# A nanobody against a bacterial PIN domain-containing protein

The target, a bacterial PIN domain-containing protein: MTAGSFLADTQIILWSIKDDPRLSEEHRAVLASDATVYASAASVWEIAIKRSIGKLDVPDDLPALLPRMQFQPLTITFQHAHVVGRLPRHHGDPFDRLLIAQAQVENLTILTADKQFALYDVALA

The starting nanobody, numbered sequentially along its chain: QVQLQESGGGLVQPGGSLRLSCAASGSIYQILIVGWYRQPPGKQREWVATIVLDIFTDYADSVKGRFAISRDNAKNTVYLQMNDLKPEDTAVYYCNAYEDGETSWGQGTQVTVSS

Predicted structure:
Amino acid sequence: MTAGSFLADTQIILWSIKDDPRLSEEHRAVLASDATVYASAASVWEIAIKRSIGKLDVPDDLPALLPRMQFQPLTITFQHAHVVGRLPRHHGDPFDRLLIAQAQVENLTILTADKQFALYDVALA
Amino acid sequence: QVQLQESGGGLVQPGGSLRLSCAASGSIYQILIVGWYRQPPGKQREWVATIVLDIFTDYADSVKGRFAISRDNAKNTVYLQMNDLKPEDTAVYYCNAYEDGETSWGQGTQVTVSS
């Protein structure tokens, strides 16, 4: 049994920042554990877009905040970007599809409440 | 919670065109990502197109070049322009949005392509 290495989807990150009651007890347990939980640059990009159009009220210093919340930064590589094009076309959300590609390449389990991730060949929690 | 309502379906001959609308309500913010899906008779629902804001669009291979997704932010409405329609495009068309950990679906609008 490996200690998990996880990739949080964007919504899990947002709920963590706000201590939102919609964050499940199972996800809270992972986030509170000694498991490694990555936050992708793809999620930071998605959040930045939502903030720029007035959709989110999140702290301006997100790149500094996330490591303080014990998220490990995950950069986007050429391999991550290349793999996106090979994914089956189950939906068109480009941020989700990039997270899935990163999880496949880096062998990570995605923390998510979004059922659309289950359509892909990726471990979920 | 976002509420979605599709409209614009109907009966059309092959080669014809229709424009579907997906009107959003119940949110004071613009929805970032909206998808169109369709369910052909006797088959599972399949992805058709996605729009991110009004700047990024993506399409299923079967509709690329024939369908165009767009949005009108003032009306909080997303459109699917369907051109050169074929009998295999016959389906109930749904829009969805993912907001705050929930996927919202509309009720669907029937598109029938038949001679």
């Amino acid at each position: 049994m490996t200690a998990g290495s996880f990739l949080a989807d964007t919504q899990i990150i947002l709920w963590s920042i706000k201590d939102d009651p919609r964050l499940s007890e199972e996800h809270r347990a992972v986030l509170a554990s000694d498991a490694t939980v990555y936050a992708s640059a793809a999620s930071v990009w998605e959040i930045a877009i939502k903030r720029s159009i007035g959709k989110l009220d999140v702290p301006d210093d997100l790149p500094a905040l996330l490591p303080r919340m014990q998220f490990q930064p995950l950069t986007i590589t050429f391999q991550h970007a290349h793999v996106v094009g090979r994914l089956p076309r189950h939906h068109g959300d480009p941020f989700d599809r990039l997270l899935i590609a990163q999880a496949q390449v880096e062998n990570l389990t995605i923390l998510t409440a979004d059922k659309q991730f289950a359509l892909y060949d990726v471990a979920l929690a | 919670q976002v509420q979605l309502q599709e409209s614009g379906g109907g009966l059309v001959q092959p080669g014809g065109s229709l424009r579907l609308s997906c009107a959003a309500s119940g949110s004071i913010y613009q929805i970032l990502i909206v998808g169109w899906y369709r369910q052909p008779p006797g088959k599972q629902r399949e992805w058709v197109a996605t729009i991110v804001l009004d700047i990024f669009t993506d399409y299923a291979d079967s509709v690329k070049g024939r369908f165009a997704i767009s949005r009108d932010n003032a009306k909080n409405t997303v459109y699917l322009q369907m051109n050169d329609l074929k009998p295999e495009d016959t389906a109930v068309y749904y829009c969805n949005a993912y907001e705050d950990g929930e996927t919202s679906w509309g009720q669907g609008t029937q598109v029938t392509v038949s001679s």

All structures and binding changes here were computed by a predictive model, and none was measured.

## The three binding loops

We began with Asp58 to Leu in CDR2 and Gly101 to Glu in CDR3, and computed binding went down. Asp58 had formed a salt bridge with target Arg89, and Gly101 a backbone hydrogen bond to target Gln11. This candidate could not be placed reliably, leaving the cause open.

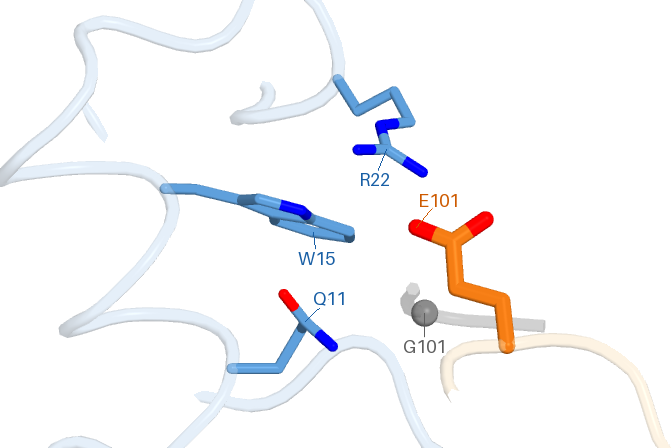
Gly101 to Glu near target Gln11, Trp15 and Arg22, with old side chains gray, new ones orange and target residues blue. Here and below, any dashes link polar atoms that lie close in one sampled model; the text goes by what most predictions agree on, which may be fewer bonds.

Leu32 to Phe in CDR1, with Tyr98 to Lys in CDR3, outperformed the parent in silico. Leu32 had rested on target Lys50, whereas the larger ring also reached Glu46, Ile49, Lys55 and Phe95. Tyr98 had leaned on target Asp114, but lysine formed salt bridges with Asp93, Asp96 and Asp114, a natural fit for an acidic cluster. Either mutation could have driven the gain, and both were carried forward.

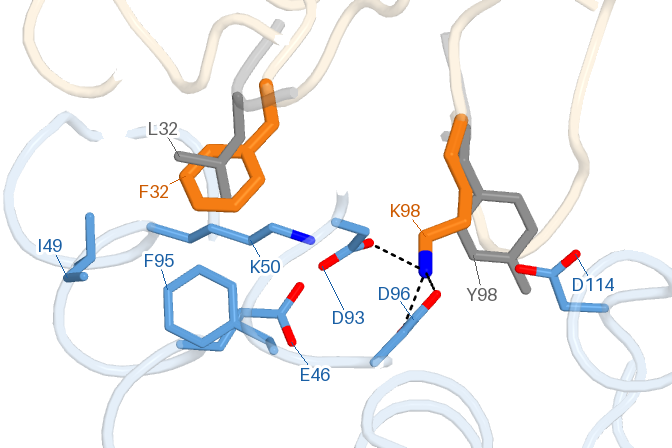
Leu32 to Phe and Tyr98 to Lys, with target Ile49, Lys50, Phe95, Asp93, Asp96 and Asp114.

With Thr50 to Arg in CDR2, computed binding dropped sharply. Threonine had sat against target Gly92, and the mutant had no dependable pose. A long, charged side chain probably could not fit so close to the target's backbone.

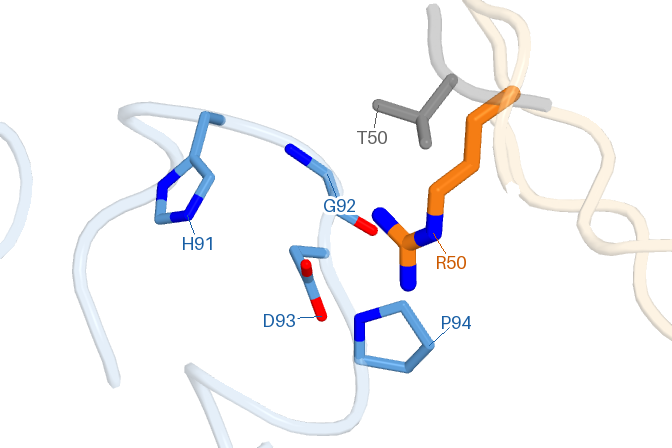
Thr50 to Arg beside the target's His91 to Pro94 stretch.

Next came Val52 to Leu in CDR2 and Glu99 to Tyr in CDR3, which underperformed in silico. Leucine kept valine's contact with target Pro94 and added Phe95, but tyrosine gave up the salt bridge to target Lys55. That loss may have outweighed the extra packing.

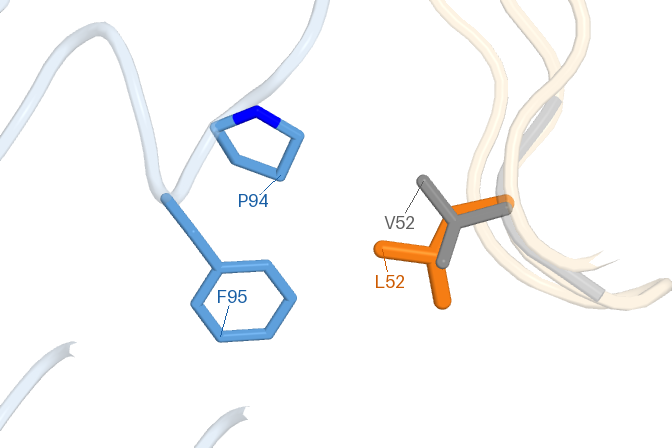
Val52 to Leu with target Pro94 and Phe95.

## CDR3 and its neighbours

Thr103 to His sent computed binding up. Threonine had only grazed target Asp114 and Gln116. Histidine, larger and still polar, packed against both and hydrogen-bonded to Asp114, while the binder's framework Tyr37 regained an earlier hydrogen bond to target Gln116. This candidate became the parent.

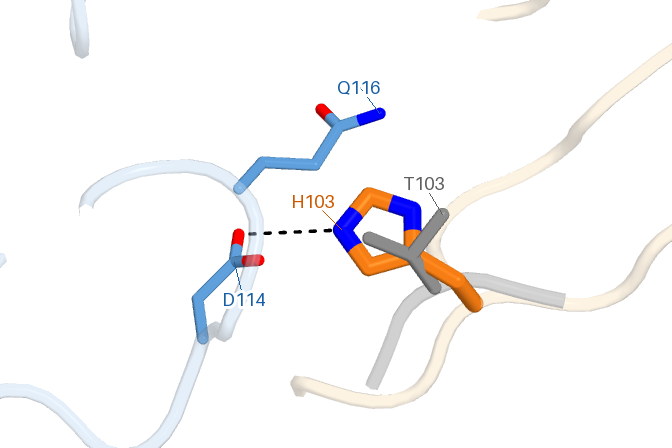
Thr103 to His with target Asp114 and Gln116.

Asp100 to Tyr, in the same loop, underperformed badly in silico. Both side chains merely brushed target Gln11, Trp15 and Arg22, so the contacts did not explain the drop.

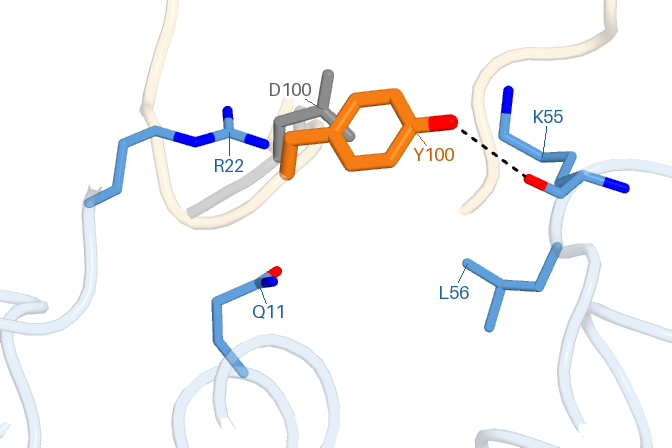
Asp100 to Tyr near target Gln11, Arg22 and Lys55.

Over in CDR1, Ile33 to Val left computed binding essentially unchanged. Both residues lay against target Asp93, suggesting that isoleucine's extra carbon added little. The parent kept isoleucine.

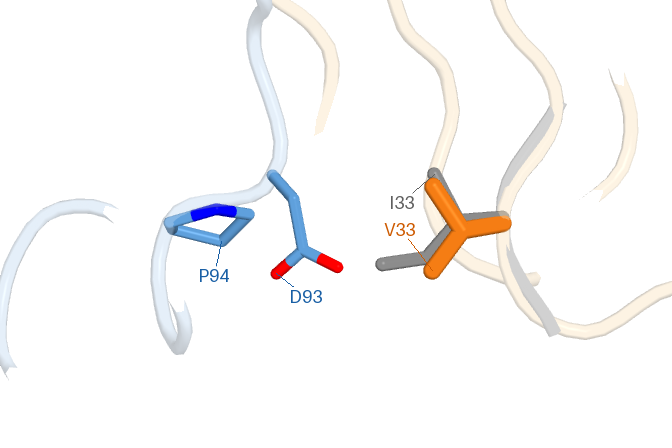
Ile33 to Val with target Asp93 and Pro94.

Computed binding fell with Ile31 to Glu in CDR1 plus Glu99 to Gln. Position 31 hardly reached target Lys55 before or after, while neutral glutamine lost Glu99's salt bridge to it. Binder Leu53 also slipped off target Ile53. The charge at 99 plausibly mattered, though it was not tested alone.

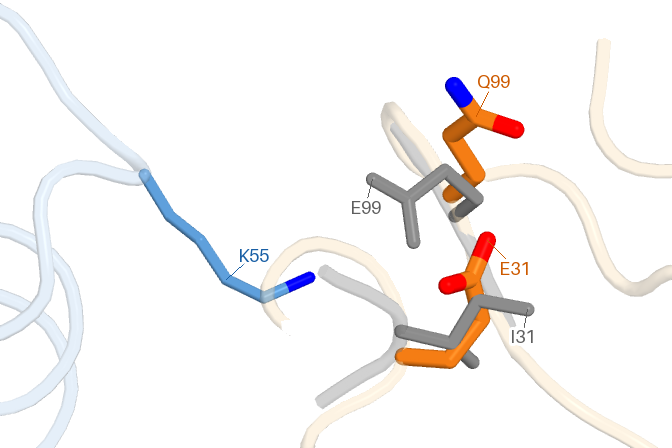
Glu99 to Gln and Ile31 to Glu around target Lys55.

## The target's loops around Gly92 and Asp114

Tyr29 to Asn in CDR1, paired with Asp58 to Leu, heavily underperformed the parent in silico. Neither residue at 29 held a lasting contact. Leu58 touched target Pro94 but could not replace the salt bridge to Arg89, and binder Thr50 lost a hydrogen bond to target Gly92's backbone. Losing the bridge may have loosened this whole edge.

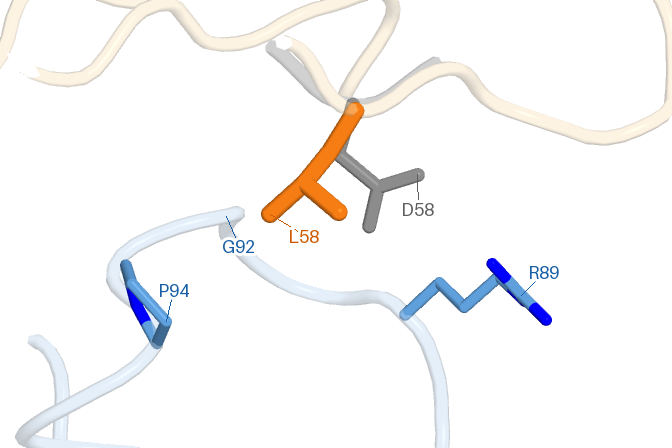
Asp58 to Leu with target Arg89, Gly92 and Pro94.

For Val34 to Met in CDR1 with His103 to Asp, computed binding went down. Position 34 stayed out of steady contact. At 103, a hydrogen bond to target Asp114 gave way to two nearby negative charges, making repulsion a likely contributor.

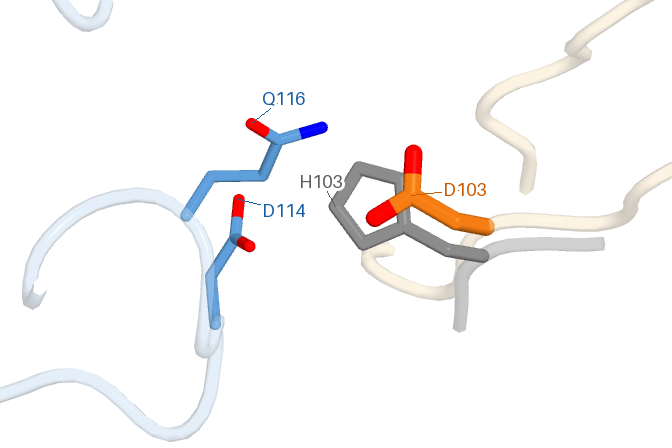
His103 to Asp with target Asp114 and Gln116.

Combining Ile33 to Val with Thr50 to Asn lowered computed binding steeply. No trustworthy pose emerged to compare with the parent's contacts at target Asp93 and Gly92. Because Val33 alone had been neutral, suspicion fell on Asn50, which perhaps could not reproduce threonine's close fit and hydrogen bond to Gly92.

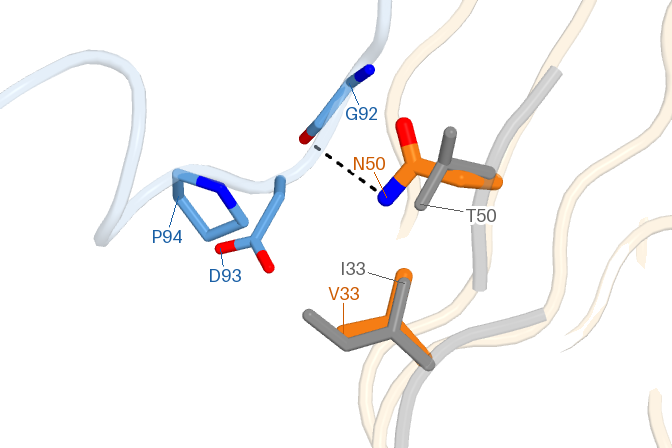
Thr50 to Asn and Ile33 to Val with target Gly92, Asp93 and Pro94.

## The target's helix around Ile49 and Ile53

Ile33 to Leu, together with Leu53 to Phe in CDR2, raised computed binding. Each kept its partner, target Asp93 and Ile53 respectively. Around them, binder Phe32 traded target Glu46 for Ile53, and binder Ile55 reached target Ile49, although Tyr37's hydrogen bond disappeared. Broader hydrophobic packing on this helix may explain the gain, and the pair entered the parent.

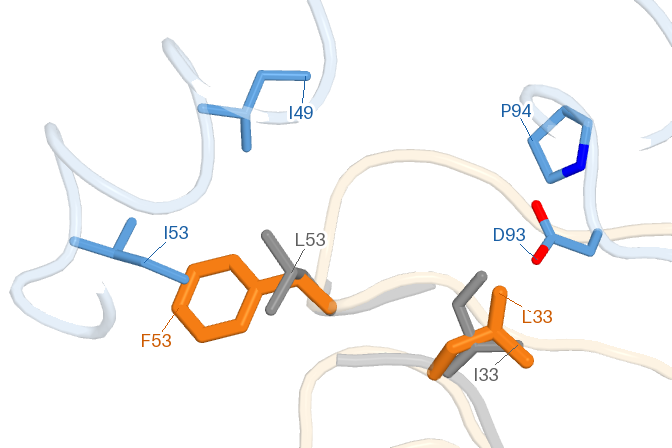
Ile33 to Leu and Leu53 to Phe with target Ile49, Ile53 and Asp93.

Leu33 to Arg with Phe53 back to Leu underperformed in silico. Arginine formed salt bridges with target Glu46 and Asp93, but sat near the positive Lys50, and binder Lys98 lost its own bridge to Asp93. Leu53 still met target Ile53, yet the newly gained helix packing vanished. The added bridges apparently did not cover these costs.

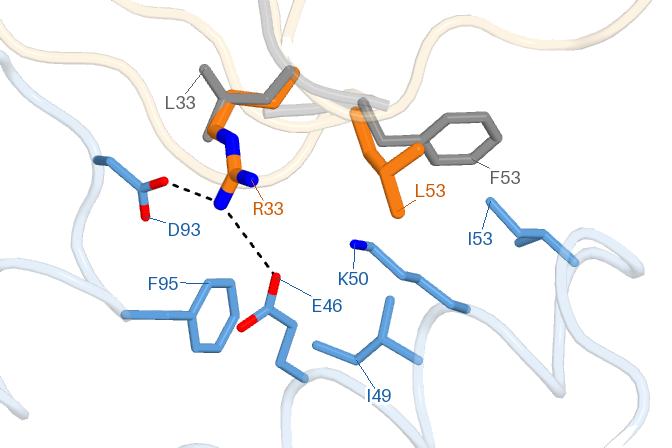
Leu33 to Arg and Phe53 to Leu with target Glu46, Lys50, Ile53 and Asp93.

Computed binding plunged with Phe32 to Tyr and, in CDR2, Tyr59 to Arg. Tyr32 retained target Ile49, Lys50 and Ile53 but lost Lys55 and Phe95, perhaps because its hydroxyl suited that largely nonpolar spot poorly. Position 59 remained at the fringe of target Arg89, though the added positive charge could also have hurt.

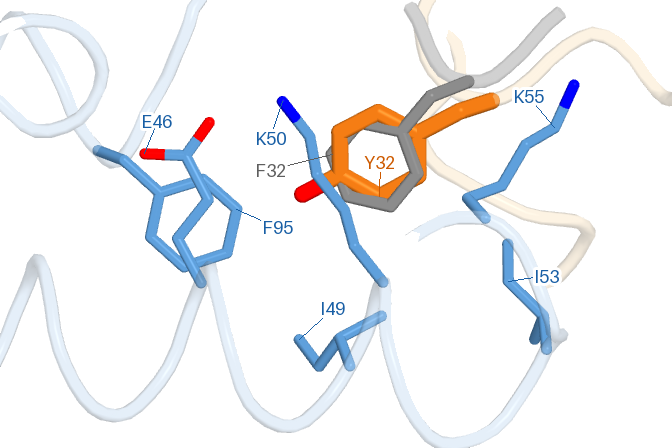
Phe32 to Tyr among target Ile49, Lys50, Ile53, Lys55 and Phe95.

## CDR2 and CDR3 contacts

Thr50 to His with Lys98 to Ala underperformed by a wide margin in silico, and its pose was uncertain. A ring replaced the small threonine that had met target Gly92, and alanine could not form lysine's salt bridges to the three target aspartates. Either change might have been enough.

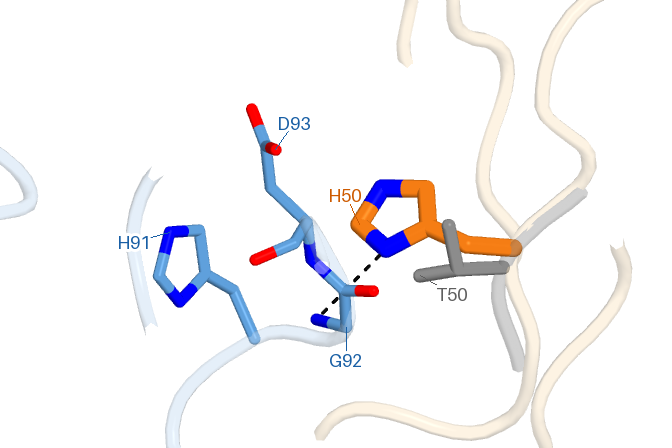
Thr50 to His with target His91, Gly92 and Asp93.

Phe53 to Tyr with Gly101 to Asn performed about like the parent in silico. Tyr53 stayed on target Ile53. In place of glycine's backbone bond to target Gln11, Asn101 hydrogen-bonded to Asp9 and the backbone of Ala113, while binder Asp100 gained a salt bridge to target Arg22. These extra contacts brought no clear predicted benefit, and neither mutation was kept.

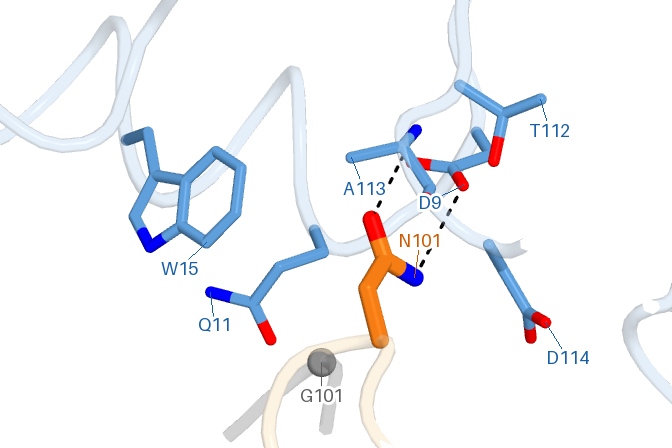
Gly101 to Asn with target Asp9, Gln11, Ala113 and Asp114.

Val52 to Gly plus Glu99 to Gln took computed binding far down. Glycine had no side chain to cover target Pro94, and glutamine again lost the bridge to target Lys55, which binder Phe32 also left. Weakening two separate patches at once probably accounted for the decline.

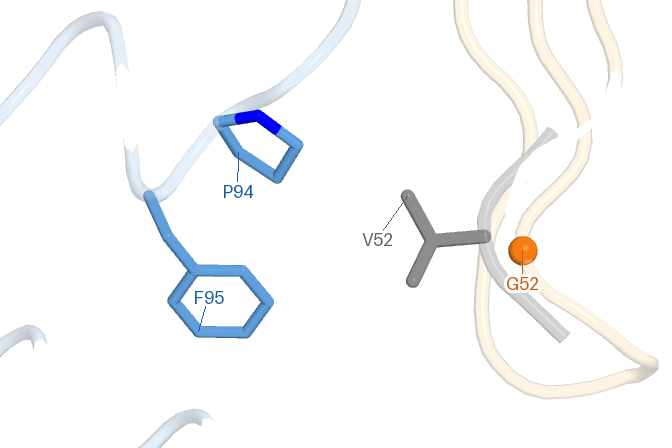
Val52 to Gly with target Pro94 and Phe95.

## What the predictions favor across the interface

The best design carried Leu32 to Phe, Ile33 to Leu, Leu53 to Phe, Tyr98 to Lys and Thr103 to His. It far outperformed the starting nanobody in silico, with a confidently modelled interface.

Its sequence was: QVQLQESGGGLVQPGGSLRLSCAASGSIYQIFLVGWYRQPPGKQREWVATIVFDIFTDYADSVKGRFAISRDNAKNTVYLQMNDLKPEDTAVYYCNAKEDGEHSWGQGTQVTVSS

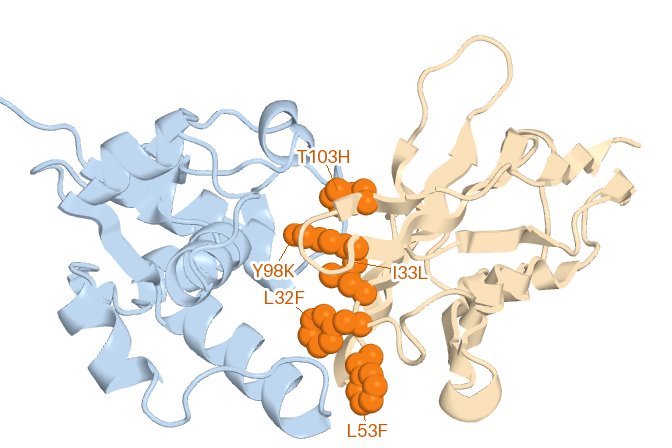
The final complex, with the target pale blue, the binder pale orange and side chains that differ from the start as orange spheres.

The predictions favored hydrophobic cover for the target's Ile49 to Ile53 helix and Phe95, supplied by binder Phe32, Phe53 and Ile55. Along the target's Arg89 to Pro94 stretch, the best design used Trp47, a compact Thr50, an aliphatic residue at 33, and Val52 and Phe56 on the proline.

They also favored matched charges: binder Lys98 among target Asp93, Asp96 and Asp114, Asp58 opposite target Arg89, and Glu99 opposite target Lys55. His103 provided a hydrogen-bonding ring beside target Asp114 and Gln116, and was the only gain traced to a single mutation.

The clearest things to avoid were larger side chains at binder position 50 and tyrosine at 100. On the weaker evidence of paired mutations, the predictions also disfavored removing the charges at 58, 98 or 99, and placing tyrosine at 32, arginine at 33, glycine at 52 or an acid at 103.